# Designing an antibody against a DUF3568 protein

The target is a DUF3568 domain-containing protein, or possibly one domain of it, from an unclassified Candidatus Omnitrophota bacterium. Its site combines loop, strand and helix, with charged and nonpolar side chains close together.

Target sequence: MRTIGMILTGALFCFYFSGCATVEKMLPFHDEVLVYELPLDLTYLRTTEAMETLPGWVIESTDKEKGVIAARNVEYSRLDDSDTRTVTVLVKRVDRTHTSVTLAPESQRSLSGGDMLKAIDTMLSAELK

Starting antibody Fv: VH: EVQLLESGGGLEQPGGSLRLSCVVSGFTINKNEMNWVRQAPGKGLEWVAIITSRRGFTYHADSVKGRFTISRDDSKNTLFLQMNNLRAEDTAVYYCTTTDGKKIPSALVFWGQGTLVTVSS VL: DIVMTQSPLSLPVSPGEPASISCRSTQSLLNNGKNYLDWYLQKPGQSPQLLIYLASKRFSGVPDRFSGSGSGTYFTLKISRVEAEDFGVYYCVQDLDVSVTFGQGTKLEIK

This is the structural model for those sequences.
Amino acid sequence: MRTIGMILTGALFCFYFSGCATVEKMLPFHDEVLVYELPLDLTYLRTTEAMETLPGWVIESTDKEKGVIAARNVEYSRLDDSDTRTVTVLVKRVDRTHTSVTLAPESQRSLSGGDMLKAIDTMLSAELK
Amino acid sequence: EVQLLESGGGLEQPGGSLRLSCVVSGFTINKNEMNWVRQAPGKGLEWVAIITSRRGFTYHADSVKGRFTISRDDSKNTLFLQMNNLRAEDTAVYYCTTTDGKKIPSALVFWGQGTLVTVSS
Amino acid sequence: DIVMTQSPLSLPVSPGEPASISCRSTQSLLNNGKNYLDWYLQKPGQSPQLLIYLASKRFSGVPDRFSGSGSGTYFTLKISRVEAEDFGVYYCVQDLDVSVTFGQGTKLEIK
Repeated sequence: MRTIGMILTGALFCFYFSGCATVEKMLPFHDEVLVYELPLDLTYLRTTEAMETLPGWVIESTDKEKGVIAARNVEYSRLDDSDTRTVTVLVKRVDRTHTSVTLAPESQRSLSGGDMLKAIDTMLSAELK
Repeated sequence: EVQLLESGGGLEQPGGSLRLSCVVSGFTINKNEMNWVRQAPGKGLEWVAIITSRRGFTYHADSVKGRFTISRDDSKNTLFLQMNNLRAEDTAVYYCTTTDGKKIPSALVFWGQGTLVTVSS
Repeated sequence: DIVMTQSPLSLPVSPGEPASISCRSTQSLLNNGKNYLDWYLQKPGQSPQLLIYLASKRFSGVPDRFSGSGSGTYFTLKISRVEAEDFGVYYCVQDLDVSVTFGQGTKLEIK
């Protein structure tokens, strides 16, 4: 459901005129499966460290057996319609030298989930030099 | 039929060097991770090193890190273990081993017959 | 590294009897619903051969008398009725991380 040349907050919808029609703001959705050529233990450690780099976020819980790392936004407020209270990341062993990182489903539609994935990708990509 | 054939074992003195080879047939060596695993006489098994498929990243056990180097020559379908600064505790049969591709996650299915390395004064 | 401890280290058994071998790890081998624990048999003068992977899955060609069970840090290999070709040394092996580690081995031998 996209028009050519759009995206977008407040953009005009262009196929009606030479100008553009307004397009509703699209919510970010993050279902990427990021696979790294890194062992599980190192990936888990560096993912945790990367998530701790985001200001205002703290690690709430970890469960290595389930491959779960959950972070909480300490500045979260329901009154100002904050993005999300928590971001949960899944770290799954693929084989001895490959590990995958994804957002848990409840975190996939959020701006903060996207920010977490970006921080994680920066950290893990630096390990693959 | 997959076959792994090790060679290059022998007698060396402490501080010496050896290079082990493993000729692979039945698949293209860079499509699978490749491992060295060793077994000291009368003892159990110890993993030594891995080289990954395609890009060829390497990991070594702490006991050999800095002394041994796993590598491969894709044009000869051959895996290597360069063993430097040998110690008596490196005395073992060295196996070349790998997975069954994508069928089984990481389990070592194919094993060579092994090559004996003896490190003795 | 994850330390793997097998018990017993020697298991004398008569053919036709059951056998049971346990394996304990210093860290959980469970990740995302899978247990990264394998069982191998090494017969005298031979290379190791895979029996069980992912704690409980029999490798192709392995007889039904072999079964694996367990989760997390404790695992068991059972042979319901030992046959003559089953004698040798059994290893449990973790392959959760890059550093594969083996148990000490359990020698299954004729009583």

Numbering is sequential along each chain, not by antibody convention. Every structure, gain, loss and tie here is computed rather than measured. Each step alters the working design, meaning the best so far.

## Step 1: heavy-chain S106W, light-chain L96D

Problem: Heavy-chain Ser106 grazes target Asp95 and Arg96, and light-chain Leu96 grazes target Arg93. Is the variant or the working design predicted to bind more strongly?

Solution: The working design, by far. The variant finds no reliable pose, so contacts offer no explanation, though tryptophan may be too bulky here.

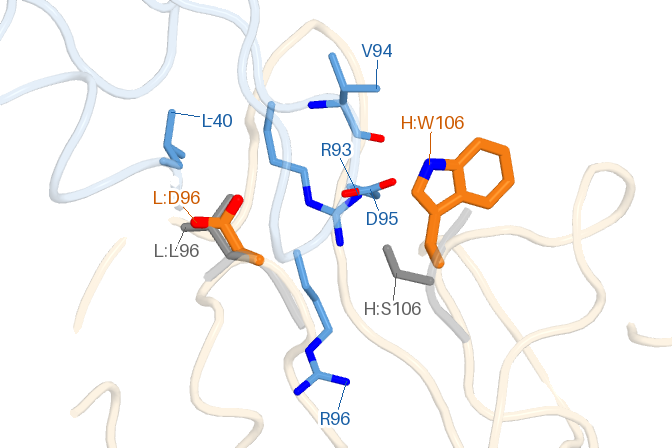
Heavy-chain S106W and light-chain L96D overlaid on the earlier pose near target Arg93, Asp95 and Arg96, with old side chains gray, new ones orange and target residues blue. The close-ups each come from a single predicted structure, whose polar contacts are dashed; a bond that most other predictions lack is treated as absent in the text.

## Step 2: light-chain N31F/D97E

Problem: Asn31 hydrogen-bonds to the target's Arg93 backbone, while Asp97 brushes target Arg96. How would binding shift?

Solution: It is predicted to weaken. Phe31 packs widely, including against target Leu40, Val91 and Arg93, but loses the hydrogen bond. Glu97 sits near target Asp41, where repulsion may offset the added packing.

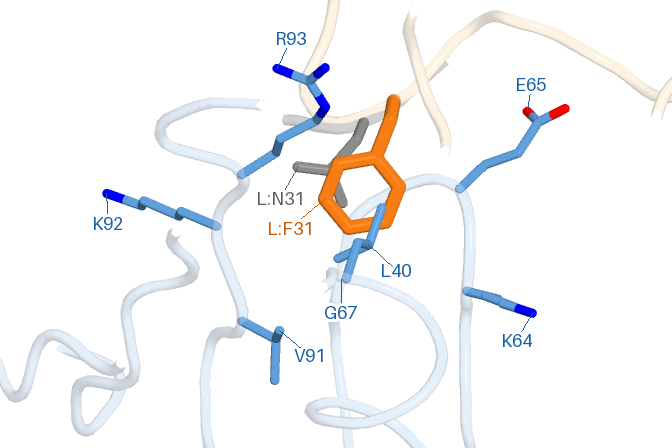
Light-chain N31F beside target Leu40, Glu65, Val91 and Arg93.

## Step 3: heavy-chain S106D, light-chain N32D

Problem: Ser106 only skims target Asp95 and Arg96, and Asn32 has no lasting contact. Imagine both as aspartate: how would affinity compare?

Solution: Predicted affinity is higher, and both swaps carry forward. Asp106 forms a salt bridge with target Arg93 and bonds to the Arg96 backbone, despite lying near target Asp95. Asp32 pairs with target Lys92 and makes a backbone bond to Glu65. Matching these positive charges probably helps, though neither swap is tested alone.

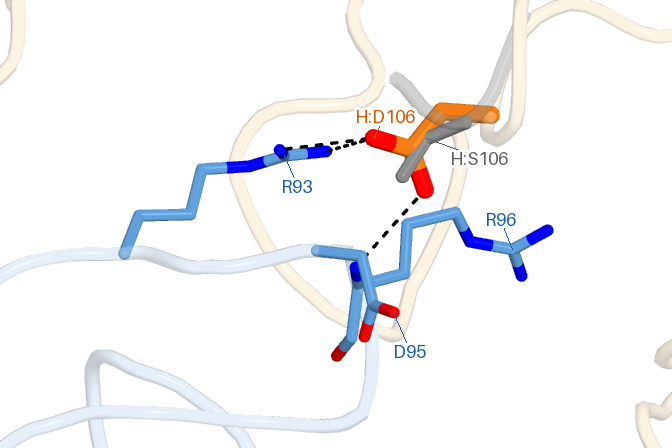
Heavy-chain S106D with target Arg93, Asp95 and Arg96.

## Step 4: heavy-chain R55Y/T99V, light-chain Y36H/D97K

Problem: Arg55 grazes target Glu37, Thr99 has no stable contact, and Tyr36 rests on target Arg93. Asp97 bonds to the backbone of target Leu40 and Asp41, close to Asp41's charge. Is the variant a predicted improvement?

Solution: Yes, and all four swaps are kept. Lys97 forms a salt bridge with target Asp41, and its backbone bonds to Arg96. His36 hydrogen-bonds to target Arg93. Tyr55 packs against target Glu37 and Leu128, while the backbone of heavy-chain 53–55 bonds to Glu37. Val99 stays out of contact. Turning repulsion into attraction at Asp41 plausibly contributes, but the credit is shared.

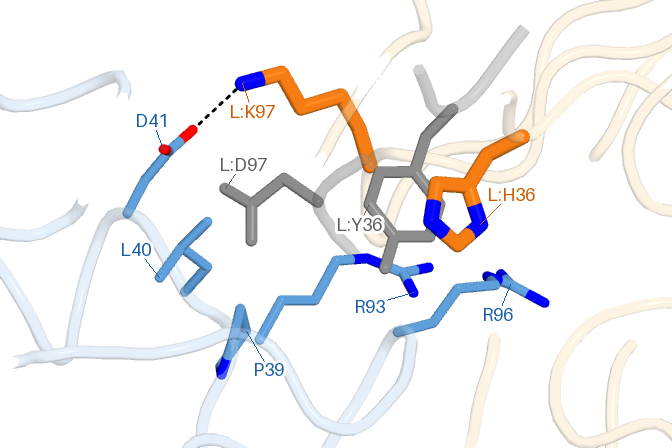
Light-chain Y36H/D97K with target Asp41, Arg93 and Arg96.

## Step 5: heavy-chain R54S, light-chain V100L

Problem: Arg54 bonds to target Glu37 through its backbone, and Val100 lies against target Arg96. Which binds more strongly, variant or working design?

Solution: Neither; they are predicted to be about equivalent, so the working design stays. Both contacts survive, probably because serine offers the same backbone and leucine a similar nonpolar surface.

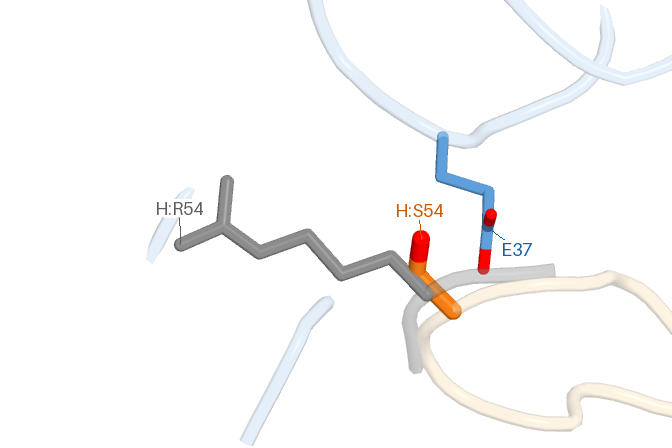
Heavy-chain R54S beside target Glu37.

## Step 6: heavy-chain Y59D/D106M

Problem: Tyr59 packs against target Pro39, and Asp106 engages target Arg93, Asp95 and Arg96. What happens to binding?

Solution: It is predicted to weaken greatly. Asp59 loses contact, and Met106 keeps only packing against target Asp95. Aromatic rings suit proline's flat surface, so losing the tyrosine may matter alongside the lost polar bonds.

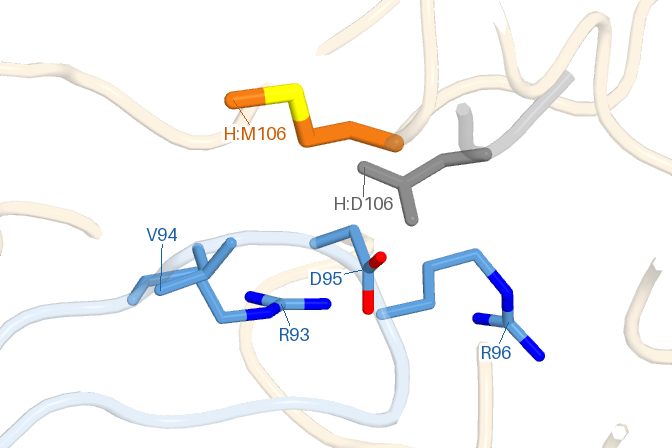
Heavy-chain D106M near target Arg93, Asp95 and Arg96.

## Step 7: heavy-chain N35D, light-chain L96M

Problem: Asn35 hydrogen-bonds to target Arg96, and the Leu96 backbone bonds to target Arg93. How would the variant's affinity compare?

Solution: Predicted affinity is roughly unchanged, and neither swap is kept. Asp35 makes a salt bridge with Arg96, while Met96 retains the backbone bond and adds packing on Arg93. The cost of stripping water from a charged group may cancel the gain.

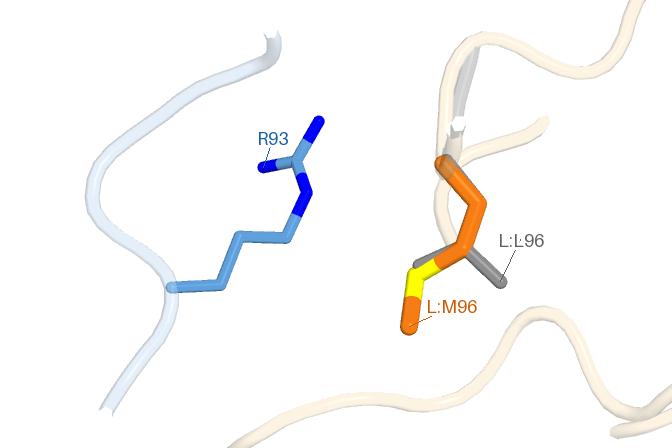
Light-chain L96M beside target Arg93.

## Step 8: light-chain V98N/V100W

Problem: Val98 packs against target Pro39 and bonds through its backbone to target Arg96, which Val100 also touches. Do the predictions favor this pair of swaps?

Solution: No, it is a large step backward, with no dependable pose. Asparagine may suit the proline poorly, or tryptophan may crowd the arginine.

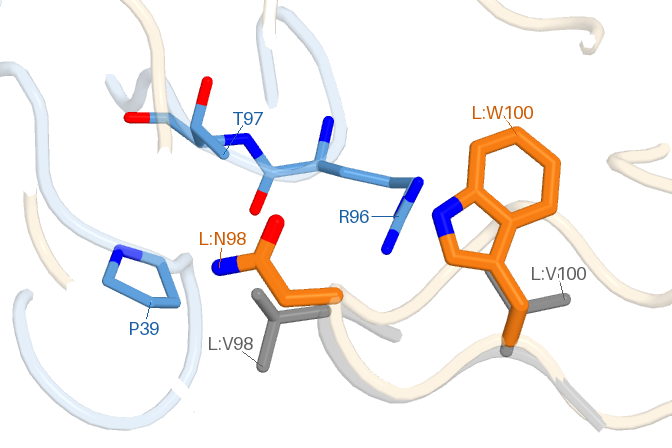
Light-chain V98N/V100W overlaid on the earlier pose near target Pro39, Arg96 and Thr97.

## Step 9: heavy-chain R54D/D106S

Problem: Arg54 gives target Glu37 a backbone bond, and Asp106 pairs with target Arg93. How does the variant rank against the working design?

Solution: The working design is predicted to bind more strongly. Asp54 keeps the backbone bond, and Ser106 hydrogen-bonds to Arg93 in place of the salt bridge. That trade may cost something, as may bringing an acid near Glu37.

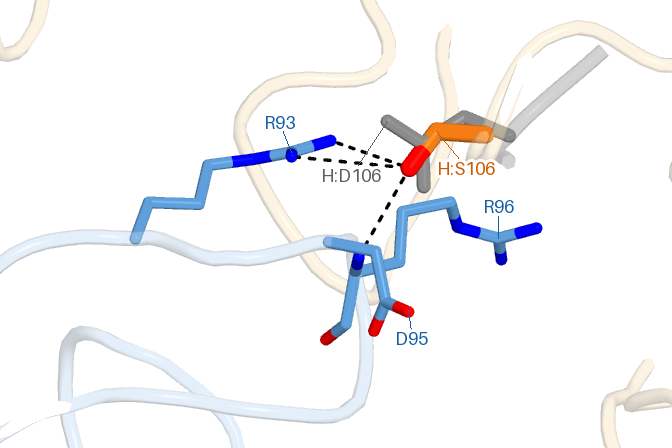
Heavy-chain D106S with target Arg93, Asp95 and Arg96.

## Step 10: heavy-chain E33I/R54Y/Y55N/P105V

Problem: Glu33 pairs with target Arg96 and bonds to Thr97, close to Asp95. Arg54 and Tyr55 hold target Glu37, Tyr55 also covers Leu128, and Pro105 grazes target Asp95. Which way would binding move?

Solution: It is expected to weaken. Ile33 merely packs on Thr97, and Tyr54 and Val105 make no steady contact. Asn55 bonds to Glu37 but leaves Leu128, and light-chain His36 loses its bond to Arg93. These losses probably add up.

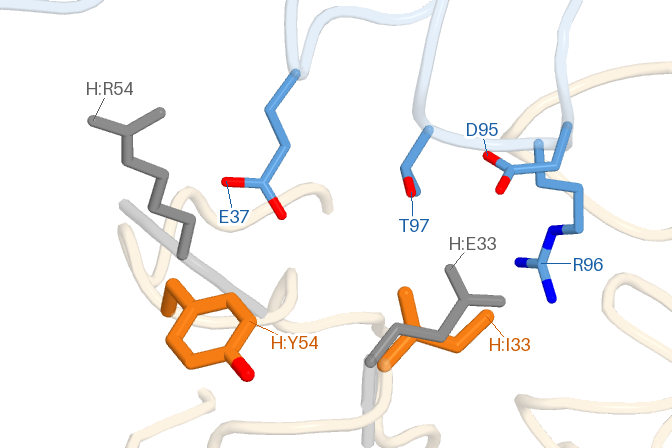
Heavy-chain E33I/R54Y with target Glu37, Asp95, Arg96 and Thr97.

## Step 11: light-chain N31S/V98E

Problem: Asn31 now packs against target Arg93, while Val98 contacts target Pro39 and Arg96. With both replaced, how would affinity compare?

Solution: Predicted affinity is lower. Ser31 hardly reaches Arg93. Glu98 keeps valine's contacts but gains no salt bridge, so its charge may be a liability beside the nonpolar proline.

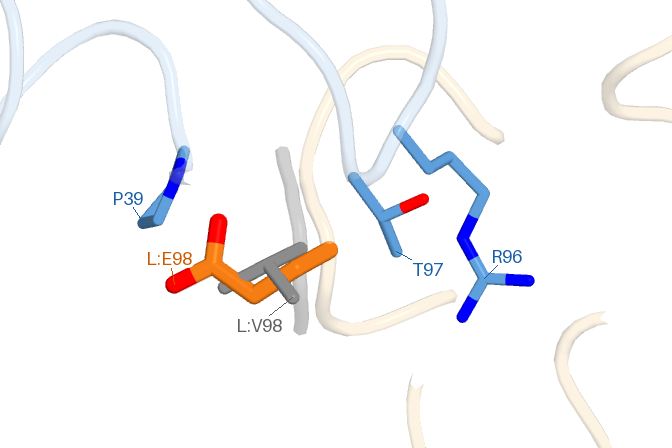
Light-chain V98E near target Pro39, Arg96 and Thr97.

## Step 12: heavy-chain R54D/D106E

Problem: Arg54 bonds to target Glu37, and Asp106 sits among target Arg93, Asp95 and Arg96. Is this variant predicted to do better?

Solution: No, it does far worse and settles into no convincing pose. It differs from step 9's variant only at heavy-chain 106, so glutamate appears less suitable than serine, perhaps because it is too long.

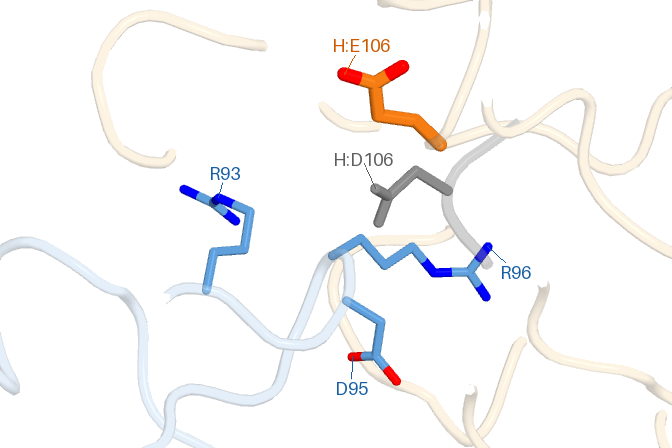
Heavy-chain D106E with target Arg93, Asp95 and Arg96.

## Step 13: heavy-chain I50L/F57Y/D106N, light-chain L96G

Problem: Ile50 brushes target Arg96 and Thr97, and Phe57 packs against target Leu38 and Leu128. Asp106 and the Leu96 backbone both engage target Arg93. Which design should bind more strongly?

Solution: The working design, by a wide predicted margin. No trustworthy pose emerges, leaving the cause unclear. Glycine might loosen the light-chain loop, but any of the four swaps could contribute.

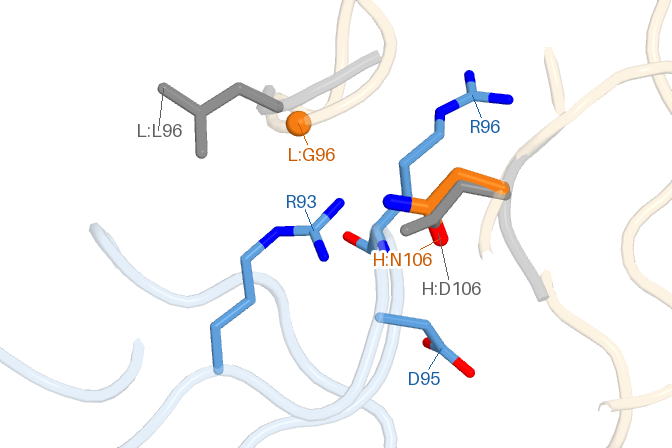
Heavy-chain D106N and light-chain L96G overlaid on the earlier pose near target Arg93, Asp95 and Arg96.

## Step 14: heavy-chain D106G/L108A

Problem: Asp106 pairs with target Arg93 and bonds to the Arg96 backbone, while Leu108 grazes target Arg96. How would binding respond?

Solution: It is predicted to stay about the same, so the working design stands. Gly106 makes only glancing contacts and Ala108 none, while heavy-chain Pro105 gains packing on target Asp95. The salt bridge thus seems dispensable here, perhaps because removing it also relieves repulsion from Asp95.

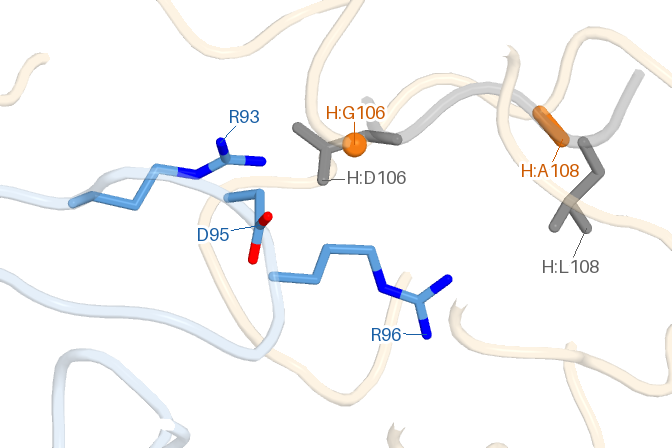
Heavy-chain D106G/L108A near target Arg93, Asp95 and Arg96.

## Step 15: heavy-chain T28P/F57L

Problem: Thr28 has no lasting contact, and Phe57 lies against target Leu38 and Leu128. How would the variant's affinity compare?

Solution: Predicted affinity is higher, and both swaps are kept. Pro28 stays off the target, and Leu57 only skims target Glu37, Leu38, Glu127 and Leu128. These contacts do not explain the gain; proline might stiffen its loop.

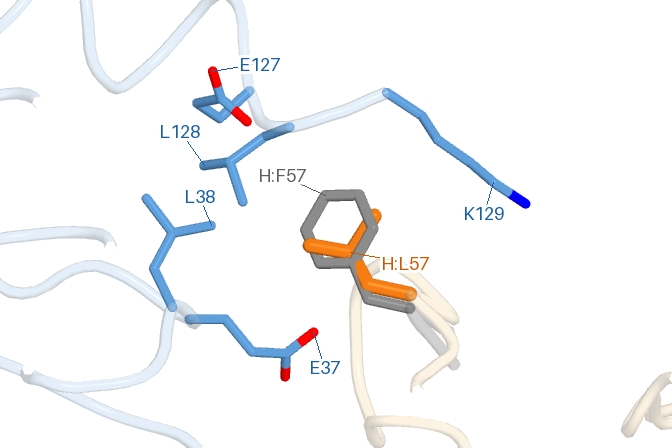
Heavy-chain F57L with target Glu37, Leu38, Glu127 and Leu128.

## What this target wants

The best design comes from step 15 and combines heavy-chain T28P/R55Y/F57L/T99V/S106D with light-chain N32D/Y36H/D97K. It is predicted to bind far better than the start, with a confidently modelled interface.

Final sequence: VH: EVQLLESGGGLEQPGGSLRLSCVVSGFPINKNEMNWVRQAPGKGLEWVAIITSRYGLTYHADSVKGRFTISRDDSKNTLFLQMNNLRAEDTAVYYCTTVDGKKIPDALVFWGQGTLVTVSS VL: DIVMTQSPLSLPVSPGEPASISCRSTQSLLNDGKNHLDWYLQKPGQSPQLLIYLASKRFSGVPDRFSGSGSGTYFTLKISRVEAEDFGVYYCVQDLKVSVTFGQGTKLEIK

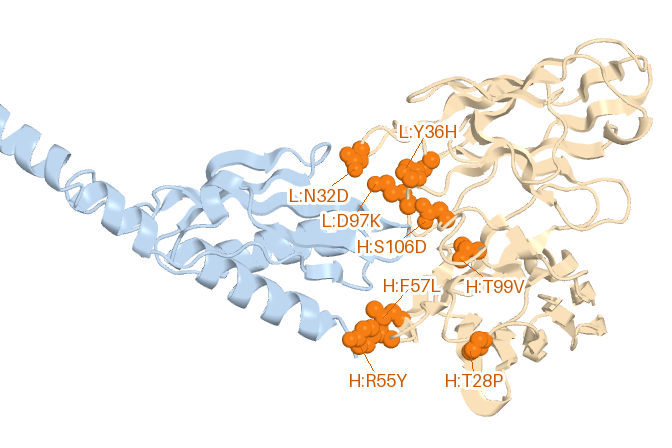
The final complex, with the target pale blue, the binder pale orange and changed side chains as orange spheres.

Since every swap is tested in company, preferences at single positions are inferences. The predictions favor surrounding target Arg96 with a polar partner at heavy-chain 35, backbone bonds from light-chain 97 and 98, and valine or leucine at light-chain 100. Target Arg93 is held by light-chain Asn31 and His36, the backbone of light-chain 95 and 96, and heavy-chain Asp106. That last position seems to need a small residue, as glycine is tolerated alongside L108A.

They also favor lysine at light-chain 97 opposite target Asp41, and heavy-chain Tyr59 and light-chain Val98 against target Pro39. Target Glu37 takes hydrogen bonds from heavy-chain 52–55, with Tyr55 reaching Leu128, and target Thr97 takes one from heavy-chain Glu33.

The predictions argue against long or bulky side chains at heavy-chain 106, tryptophan at light-chain 100, polar or charged replacements against Pro39, and acids at heavy-chain 54 or light-chain 97.